Interviewer: The target is accessory gene regulator protein A from Listeria: MNIFLIEDDFLHREFIENGILTSTQKLGIISEMHTISNIPAFIEQLEKVPVMDNDIYFLDIDLKEILSGIDIAELIRRKNPHCYLYFITAFENKGIEIINRQILPSGYLTKNPDNLDSISEQLLSTFKTIQEKEMQKALTGDIVLKNGSERVFLRKKDIVFIQTLKGSKNYSEINCKNRSLFVRYPISVLKELFEETNFYTNLKSFIINTNEITLIDRKLGIIHFDYGYELYASKKIIDKLLKHLNS

The starting nanobody, numbered sequentially like the target, is: AVQLQASGGGFVQPGGSLRLSCAASGFTRSNYNIGWFRQAPGKEREFVSYIRTSDGTTYYEDSVKGRFTISRDNSKNTVYLQMNSLRAEDTATYYCAAGLVADTDDKYYDYWGQGTQVTVSS

Here is the predicted structure of the unmutated complex.
């Protein structure tokens, strides 16, 4: 899961960031933390990179920028109506404006300026709620993988391809639209999760989302995807894939 | 609808040069492949060269390597085949083709232009 923190106050940012890291570690949630210090660059990248349904945004309402936290939330919600949006605010409630702009936040967290550590319990409760929602999605066909004491939450539609990690047959690399991760699962075990889907699993070392293929260079042995991914494969592997795509 | 228009054929003496053009339209993707094929009378159609439009990667058949150059002008959505040091054996109808599979086998190309004749003789 990707976690984004948009907060321009350095001290507040430090406390919130530490609370997020502590909460995800305590709950065993595999995540990547993105602390945003350059808001114009973040907005530019937001237009280029997809927002995933399980992406998590923590936004300060009162940013010292041309765009407010509410403005940024509206941009994010226009890209993905299902991602997790949380506002962090000191003592004010902008609830009427947020409702009228149809942002539909997942919740609010309160900063106490006299005790910034107080946000840690709110963050832990927030991540418990997110974890419960992600576990409920797994009951409806999304993927939860156990990796020791940690959990990996994935949506099938966000996966581009999976391959065996070279030199480690018990590990697989899962390449998603906005991140890659390694899991301690043989690819043969993972294939069972993709039965009756558009994924092509009849390859020894690969699971390929056929909806994400943009071009196949059969002569040079390259399978092209969006999002900057390329998969190098033998002509034998490519010919098996092409036979499947043409059936 | 994808459309390909090949042009630039003609008559030339051995050792001469010609530039073929393939104008492409109707592609909805930025990552596709354009190839040149040729067919002499009574012979099978054979591969000449291809270019991937996204990154400009090229591939050449061995007999034309070093003599022919495939290139692209993105502003005009046109692919060129610069043919130098032409030989009598280069005499053929030249076709441009496009698809989402880059290969030397013509069966992987879904869209074909009309041919343009290249004749190399004394």
């Amino acid at each position: 899961m990707n976690i984004f923190l948009i907060e321009d106050d350095f001290l507040h940012r430090e406390f919130i960031e530490n609370g997020i890291l502590t909460s995800t570690q305590k709950l065993g949630i595999i995540s990547e933390m993105h602390t945003i210090s350059n808001i114009p660059a973040f907005i530019e990248q937001l237009e280029k990179v997809p927002v995933m349904d399980n992406d998590i945004y923590f936004l300060d309402i009162d940013l010292k920028e041309i765009l407010s936290g509410i403005d940024i939330a509206e941009l994010i919600r226009r890209k993905n109506p299902h991602c997790y949006l949380y506002f962090i605010t000191a003592f004010e409630n902008k609830g009427i404006e947020i409702i009228n702009r149809q942002i539909l936040p997942s919740g609010y967290l309160t900063k106490n300026p006299d005790n910034l550590d107080s946000i840690s319990e709110q963050l832990l409760s927030t991540f418990k709620t997110i974890q419960e929602k992600e576990m409920q999605k797994a009951l409806t066909g999304d993927i939860v993988l156990k990796n020791g004491s940690e959990r990996v939450f994935l949506r099938k539609k966000d996966i581009v391809f999976i391959q065996t990690l070279k030199g480690s047959k018990n590990y697989s690399e899962i390449n998603c639209k906005n991140r890659s991760l390694f899991v301690r699962y043989p690819i043969s075990v993972l294939k069972e999760l993709f039965e009756e889907t558009n994924f092509y699993t009849n390859l020894k070392s690969f699971i390929i989302n056929t909806n994400e293929i943009t071009l196949i260079d059969r002569k040079l042995g390259i399978i092209h995807f969006d999002y900057g991914y390329e998969l190098y494969a033998s002509k034998k592997i490519i010919d098996k894939l092409l036979k499947h795509l043409n059936s | 609808a994808v459309q390909l228009q090949a042009s630039g054929g003609g008559f030339v003496q051995p050792g001469g040069s010609l530039r073929l053009s393939c104008a492409a339209s109707g592609f909805t993707r930025s990552n596709y492949n354009i190839g040149w094929f040729r067919q002499a009378p009574g012979k099978e159609r054979e591969f000449v060269s291809y270019i991937r439009t996204s990154d400009g990667t090229t591939y050449y058949e061995d007999s034309v390597k070093g003599r022919f150059t495939i290139s692209r002008d993105n502003s005009k959505n046109t692919v060129y085949l610069q043919m130098n040091s032409l030989r009598a054996e280069d005499t053929a109808t030249y076709y441009c083709a496009a698809g989402l599979v880059a290969d030397t086998d013509d069966k992987y190309y879904d869209y074909w232009g009309q041919g343009t004749q290249v004749t190399v003789s004394s």

All structures and binding effects here are computed, not measured.

The first candidate combines N33→A in the binder's CDR1 with L100→I in CDR3. What happens?

Designer: The modelled interface improves greatly, and this becomes the current lead. Position 33 only grazes target L215 before and after, while position 100 keeps its backbone hydrogen bond to target I216. These contacts don't explain the gain, and neither mutation can be credited alone.

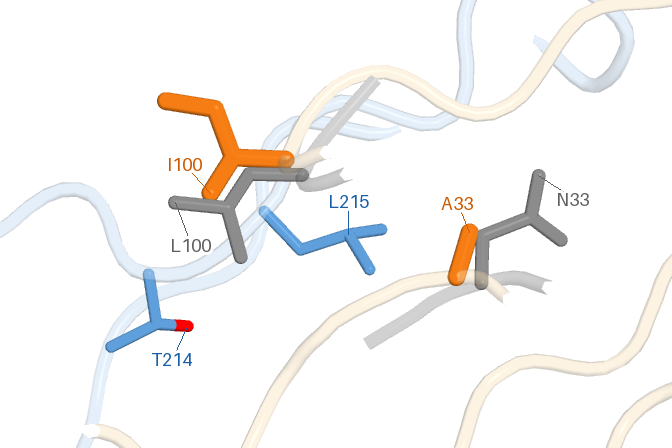
N33→A and L100→I near target T214 and L215, with old side chains gray, new ones orange and target residues blue. Dashes in these pictures mark polar contacts in a single prediction; the description keeps to bonds found in a majority of the models.

Interviewer: On that lead, what about Y50→N with Y59→Q, both in CDR2?

Designer: Computed binding drops sharply. In the lead, Y50 hydrogen-bonds to target D217 and lies against D217 and K219, while Y59 rests on target K219 and L220. The candidate has no reliable placement, perhaps because small amides cannot replace those broad aromatic surfaces.

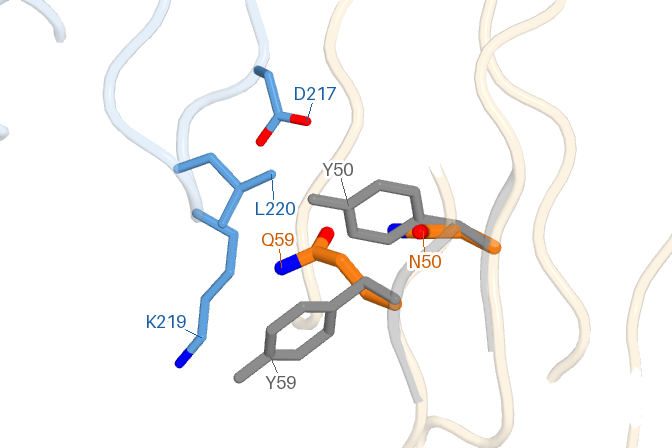
Y50→N and Y59→Q overlaid on the lead's pose, beside target D217, K219 and L220.

Interviewer: And R29→Y in CDR1 with A102→Y in CDR3?

Designer: The pair is predicted to destabilize the complex severely. The lead's R29 hydrogen-bonds to the backbone of target T214, and A102 sits against target D217, making backbone hydrogen bonds with I216 and R218. Tyrosine may be too bulky there, but the candidate's position is uncertain and either mutation could be responsible.

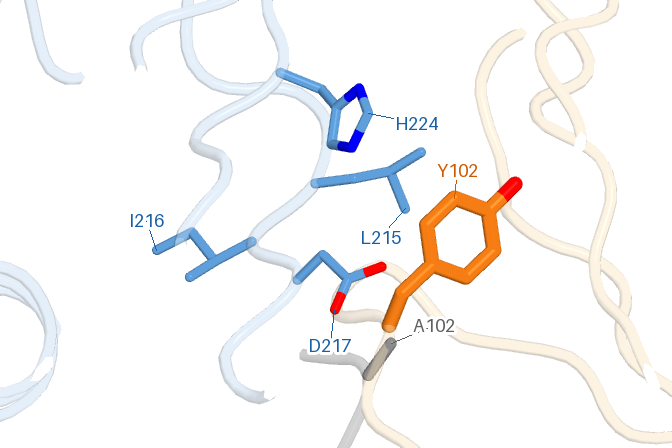
A102→Y with target L215, I216, D217 and H224.

Interviewer: How does Y50→W fare?

Designer: The modelled interface deteriorates badly, leaving no dependable binding arrangement. Tryptophan is aromatic, but it is larger and lacks tyrosine's hydroxyl, so it probably cannot reproduce the fit against target D217 and K219.

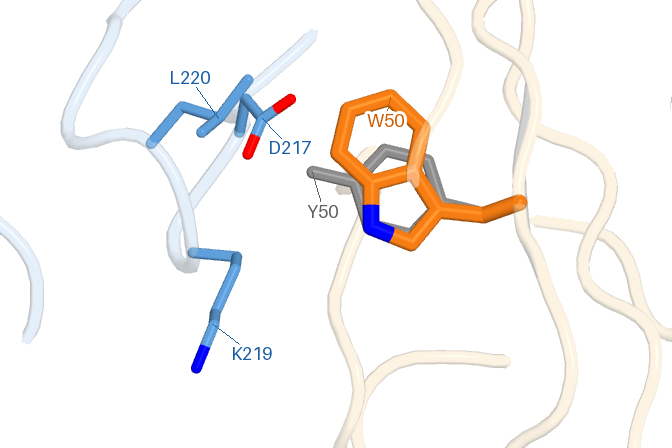
Y50→W superimposed on the lead's pose, near target D217, K219 and L220.

Interviewer: What about Y50→M?

Designer: Computed binding goes down. Methionine keeps no lasting contact where tyrosine met target D217 and K219. Binder R52 also loses its packing against D217, and binder D103 its hydrogen bond to the K219 backbone, suggesting that the tyrosine supports its neighbours.

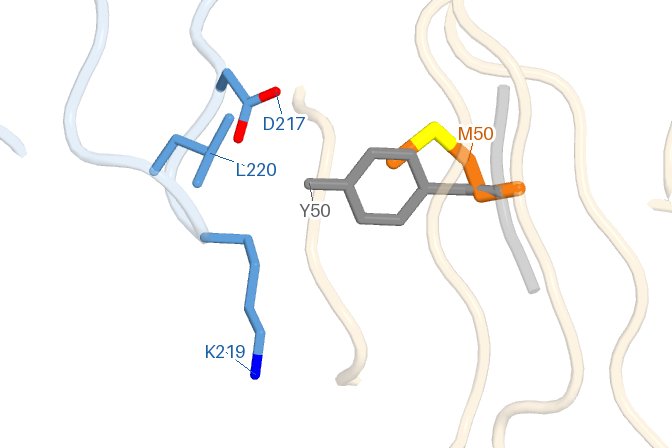
Y50→M beside target D217, K219 and L220.

Interviewer: What does A102→S do in CDR3?

Designer: It is predicted to destabilize the complex. Serine retains alanine's contacts and adds hydrogen bonds to target D217 and the K219 backbone, so the contacts alone don't explain the loss. Burying a hydroxyl may cost more in lost hydration than the new bonds repay.

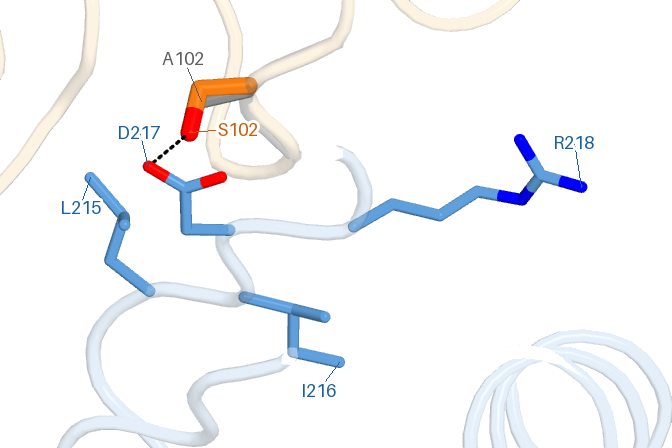
A102→S among target L215, I216, D217 and R218.

Interviewer: And Y59→E in CDR2?

Designer: Computed binding falls steeply, and the binder cannot be placed with confidence. Glutamate might seem a natural partner for target K219, but tyrosine lies against both that lysine and L220. This patch seems to need a packing surface more than an opposite charge.

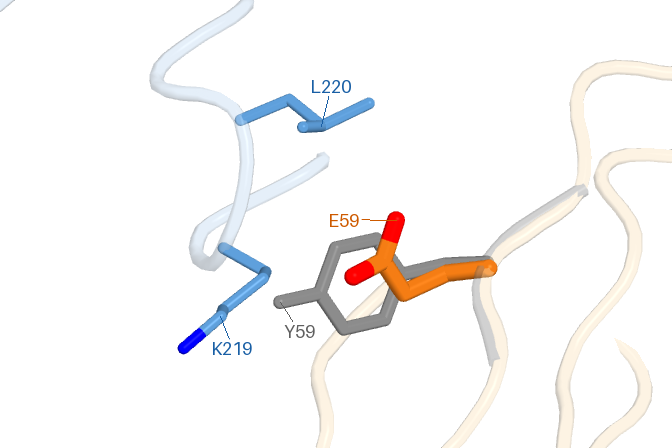
Y59→E laid onto the lead's pose, next to target K219 and L220.

Interviewer: What happens with R52→I, in the same loop?

Designer: The modelled interface improves, so R52→I joins N33→A and L100→I in the current lead. Arginine touched target L215, D217 and H224, forming a salt bridge with D217 and a hydrogen bond with H224. Isoleucine keeps only the L215 contact, and binder D103 loses its hydrogen bond to the target K219 backbone. Despite those losses, a compact hydrophobic group may suit L215 better than a flexible, charged one that is costly to immobilize and dehydrate.

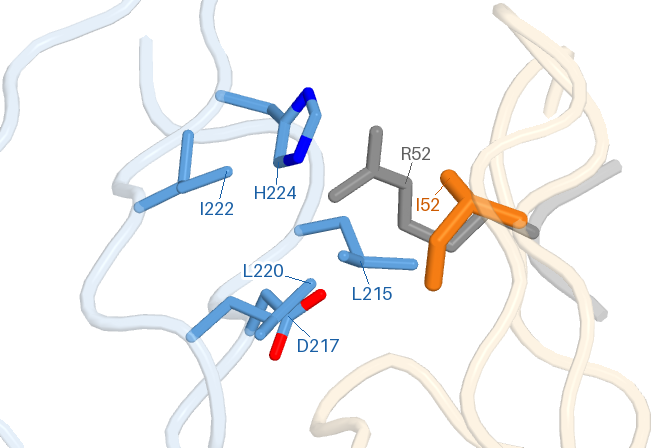
R52→I with target L215, D217, L220, I222 and H224.

Interviewer: From this lead, how does D103→G in CDR3 do?

Designer: It is predicted to destabilize the complex strongly. Aspartate lies against target R218 and forms a salt bridge with it, whereas glycine merely brushes target K219. Losing that pairing is the likely cause, possibly compounded by a looser loop.

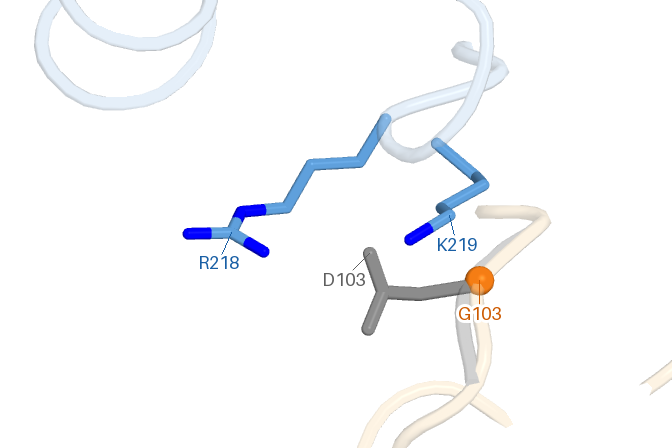
D103→G near target R218 and K219.

Interviewer: And D55→G in CDR2 together with D103→Y?

Designer: Computed binding decreases. G55 removes a negative charge near target E230 but makes no lasting contact. Y103 hydrogen-bonds to target R218 and rests against R218 and K219, yet the salt bridge disappears, as does binder Y108's hydrogen bond to R218. Those losses may outweigh any relief of repulsion, though the effects aren't separated.

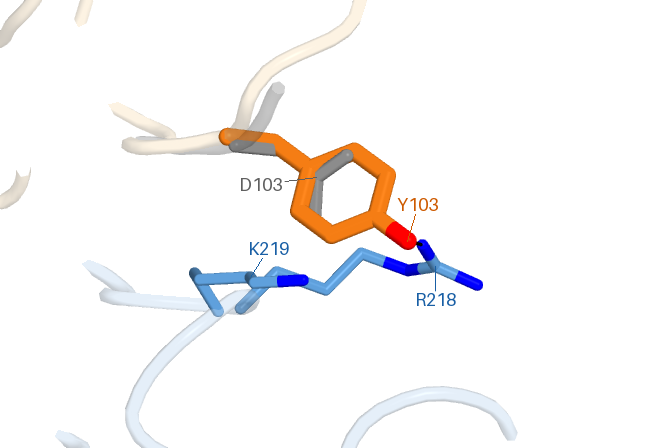
D103→Y beside target R218 and K219.

Interviewer: What about N31→Y in CDR1 with D103→Q?

Designer: The modelled interface deteriorates drastically, with no trustworthy pose. The lead's N31 hydrogen-bonds to target T214 and nestles against T214 and L215, where tyrosine might be crowded. Neutral glutamine cannot form the salt bridge to target R218. Either mutation, or both, could matter.

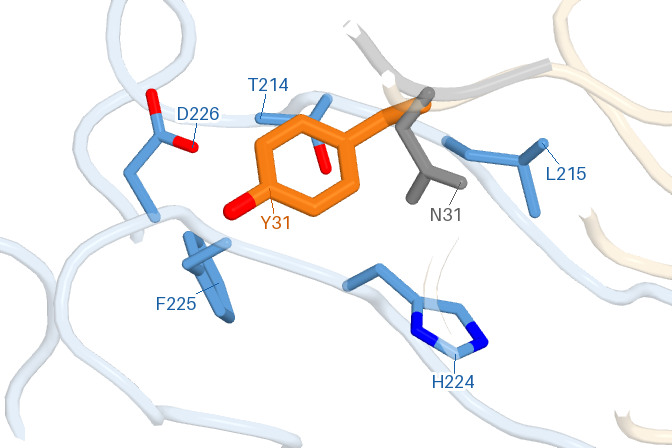
N31→Y overlaid on the lead's pose, near target T214, L215, H224, F225 and D226.

Interviewer: How do I52→L in CDR2 and Y108→L in CDR3 fare together?

Designer: They are predicted to destabilize the complex. L52 reaches target D217 and H224 as well as L215, but L108 hardly reaches target R218, which tyrosine held through packing and a hydrogen bond. Binder D103 regains its hydrogen bond to the target K219 backbone, while binder N31 loses its bond to T214. The reduced contact with R218 is a plausible cause, though it isn't isolated.

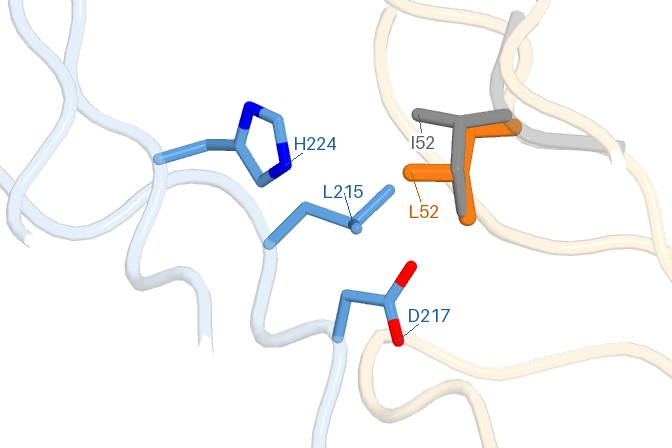
I52→L with target L215, D217 and H224.

Interviewer: What does Y50→G do?

Designer: Computed binding goes down. Glycine gives up tyrosine's contacts with target D217 and K219. Binder I52 now touches D217, Y59 hydrogen-bonds to it, and R29 bonds to the backbone of target I213, but these adjustments apparently don't make up for the missing side chain.

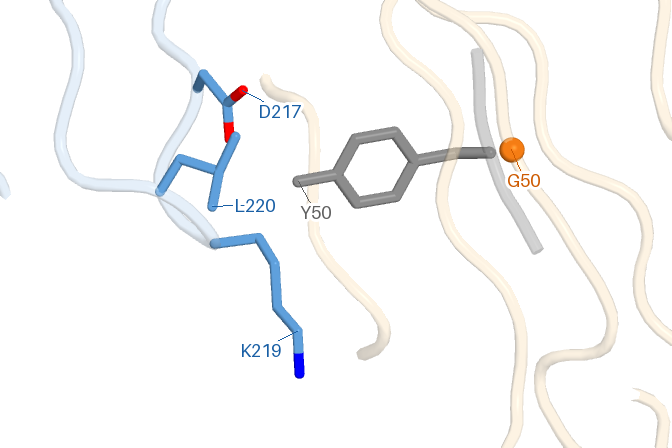
Y50→G near target D217, K219 and L220.

Interviewer: And R29→G with Y50→W?

Designer: The modelled interface deteriorates severely, and the binder's placement becomes uncertain. In the current lead, R29 only skims target I213 and T214, whereas Y50 engages D217 and K219. Y50→W alone was very damaging in the earlier lead, making it the likelier cause.

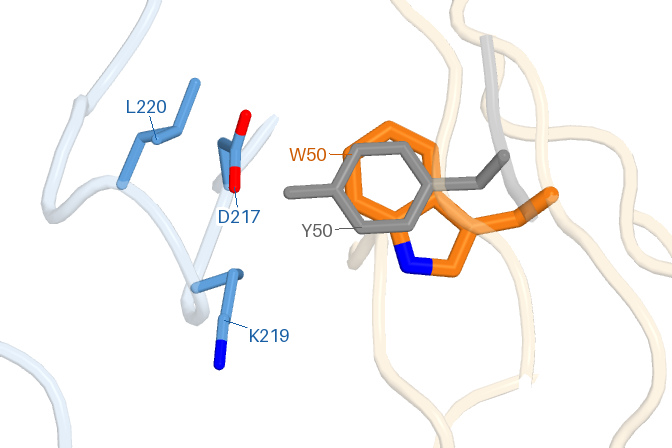
Y50→W beside target D217, K219 and L220.

Interviewer: Which candidate ranks best overall?

Designer: The one carrying N33→A, R52→I and L100→I. Its interface is confidently modelled, and its computed binding is far better than the start's. Its sequence is: AVQLQASGGGFVQPGGSLRLSCAASGFTRSNYAIGWFRQAPGKEREFVSYIITSDGTTYYEDSVKGRFTISRDNSKNTVYLQMNSLRAEDTATYYCAAGIVADTDDKYYDYWGQGTQVTVSS

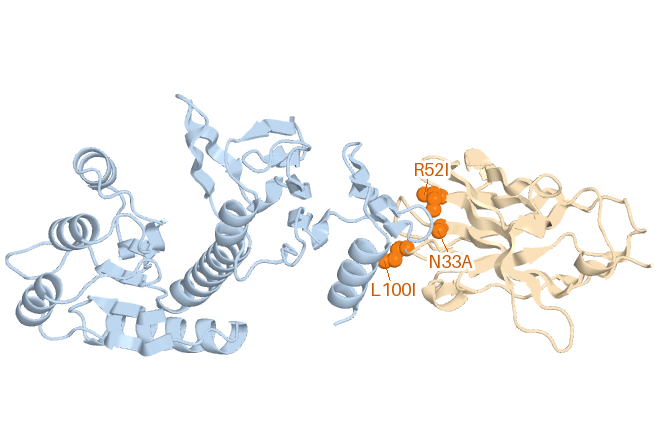
The whole final complex, with the target pale blue, the binder pale orange and side chains that differ from the start as orange spheres.

Interviewer: So what does this target want from a binder?

Designer: The predictions favor a close fit along target T214 to L220. Binder I100 and A102 pair with that backbone, and alanine is preferred to serine at 102. They favor tyrosines at binder positions 50 and 59 to cover target D217, K219 and L220, and aspartate at 103, probably helped by Y108, to hold target R218. Against target L215, hydrophobic isoleucine is preferred to arginine at 52. A33 and I100 are supported only as a pair. Binder N31, V101 and T104 complete the interface at target T214, L242 and K219, respectively.

The predictions argue against replacing Y50 or Y59, removing the charge at 103, or assuming that extra hydrogen bonds make a better interface.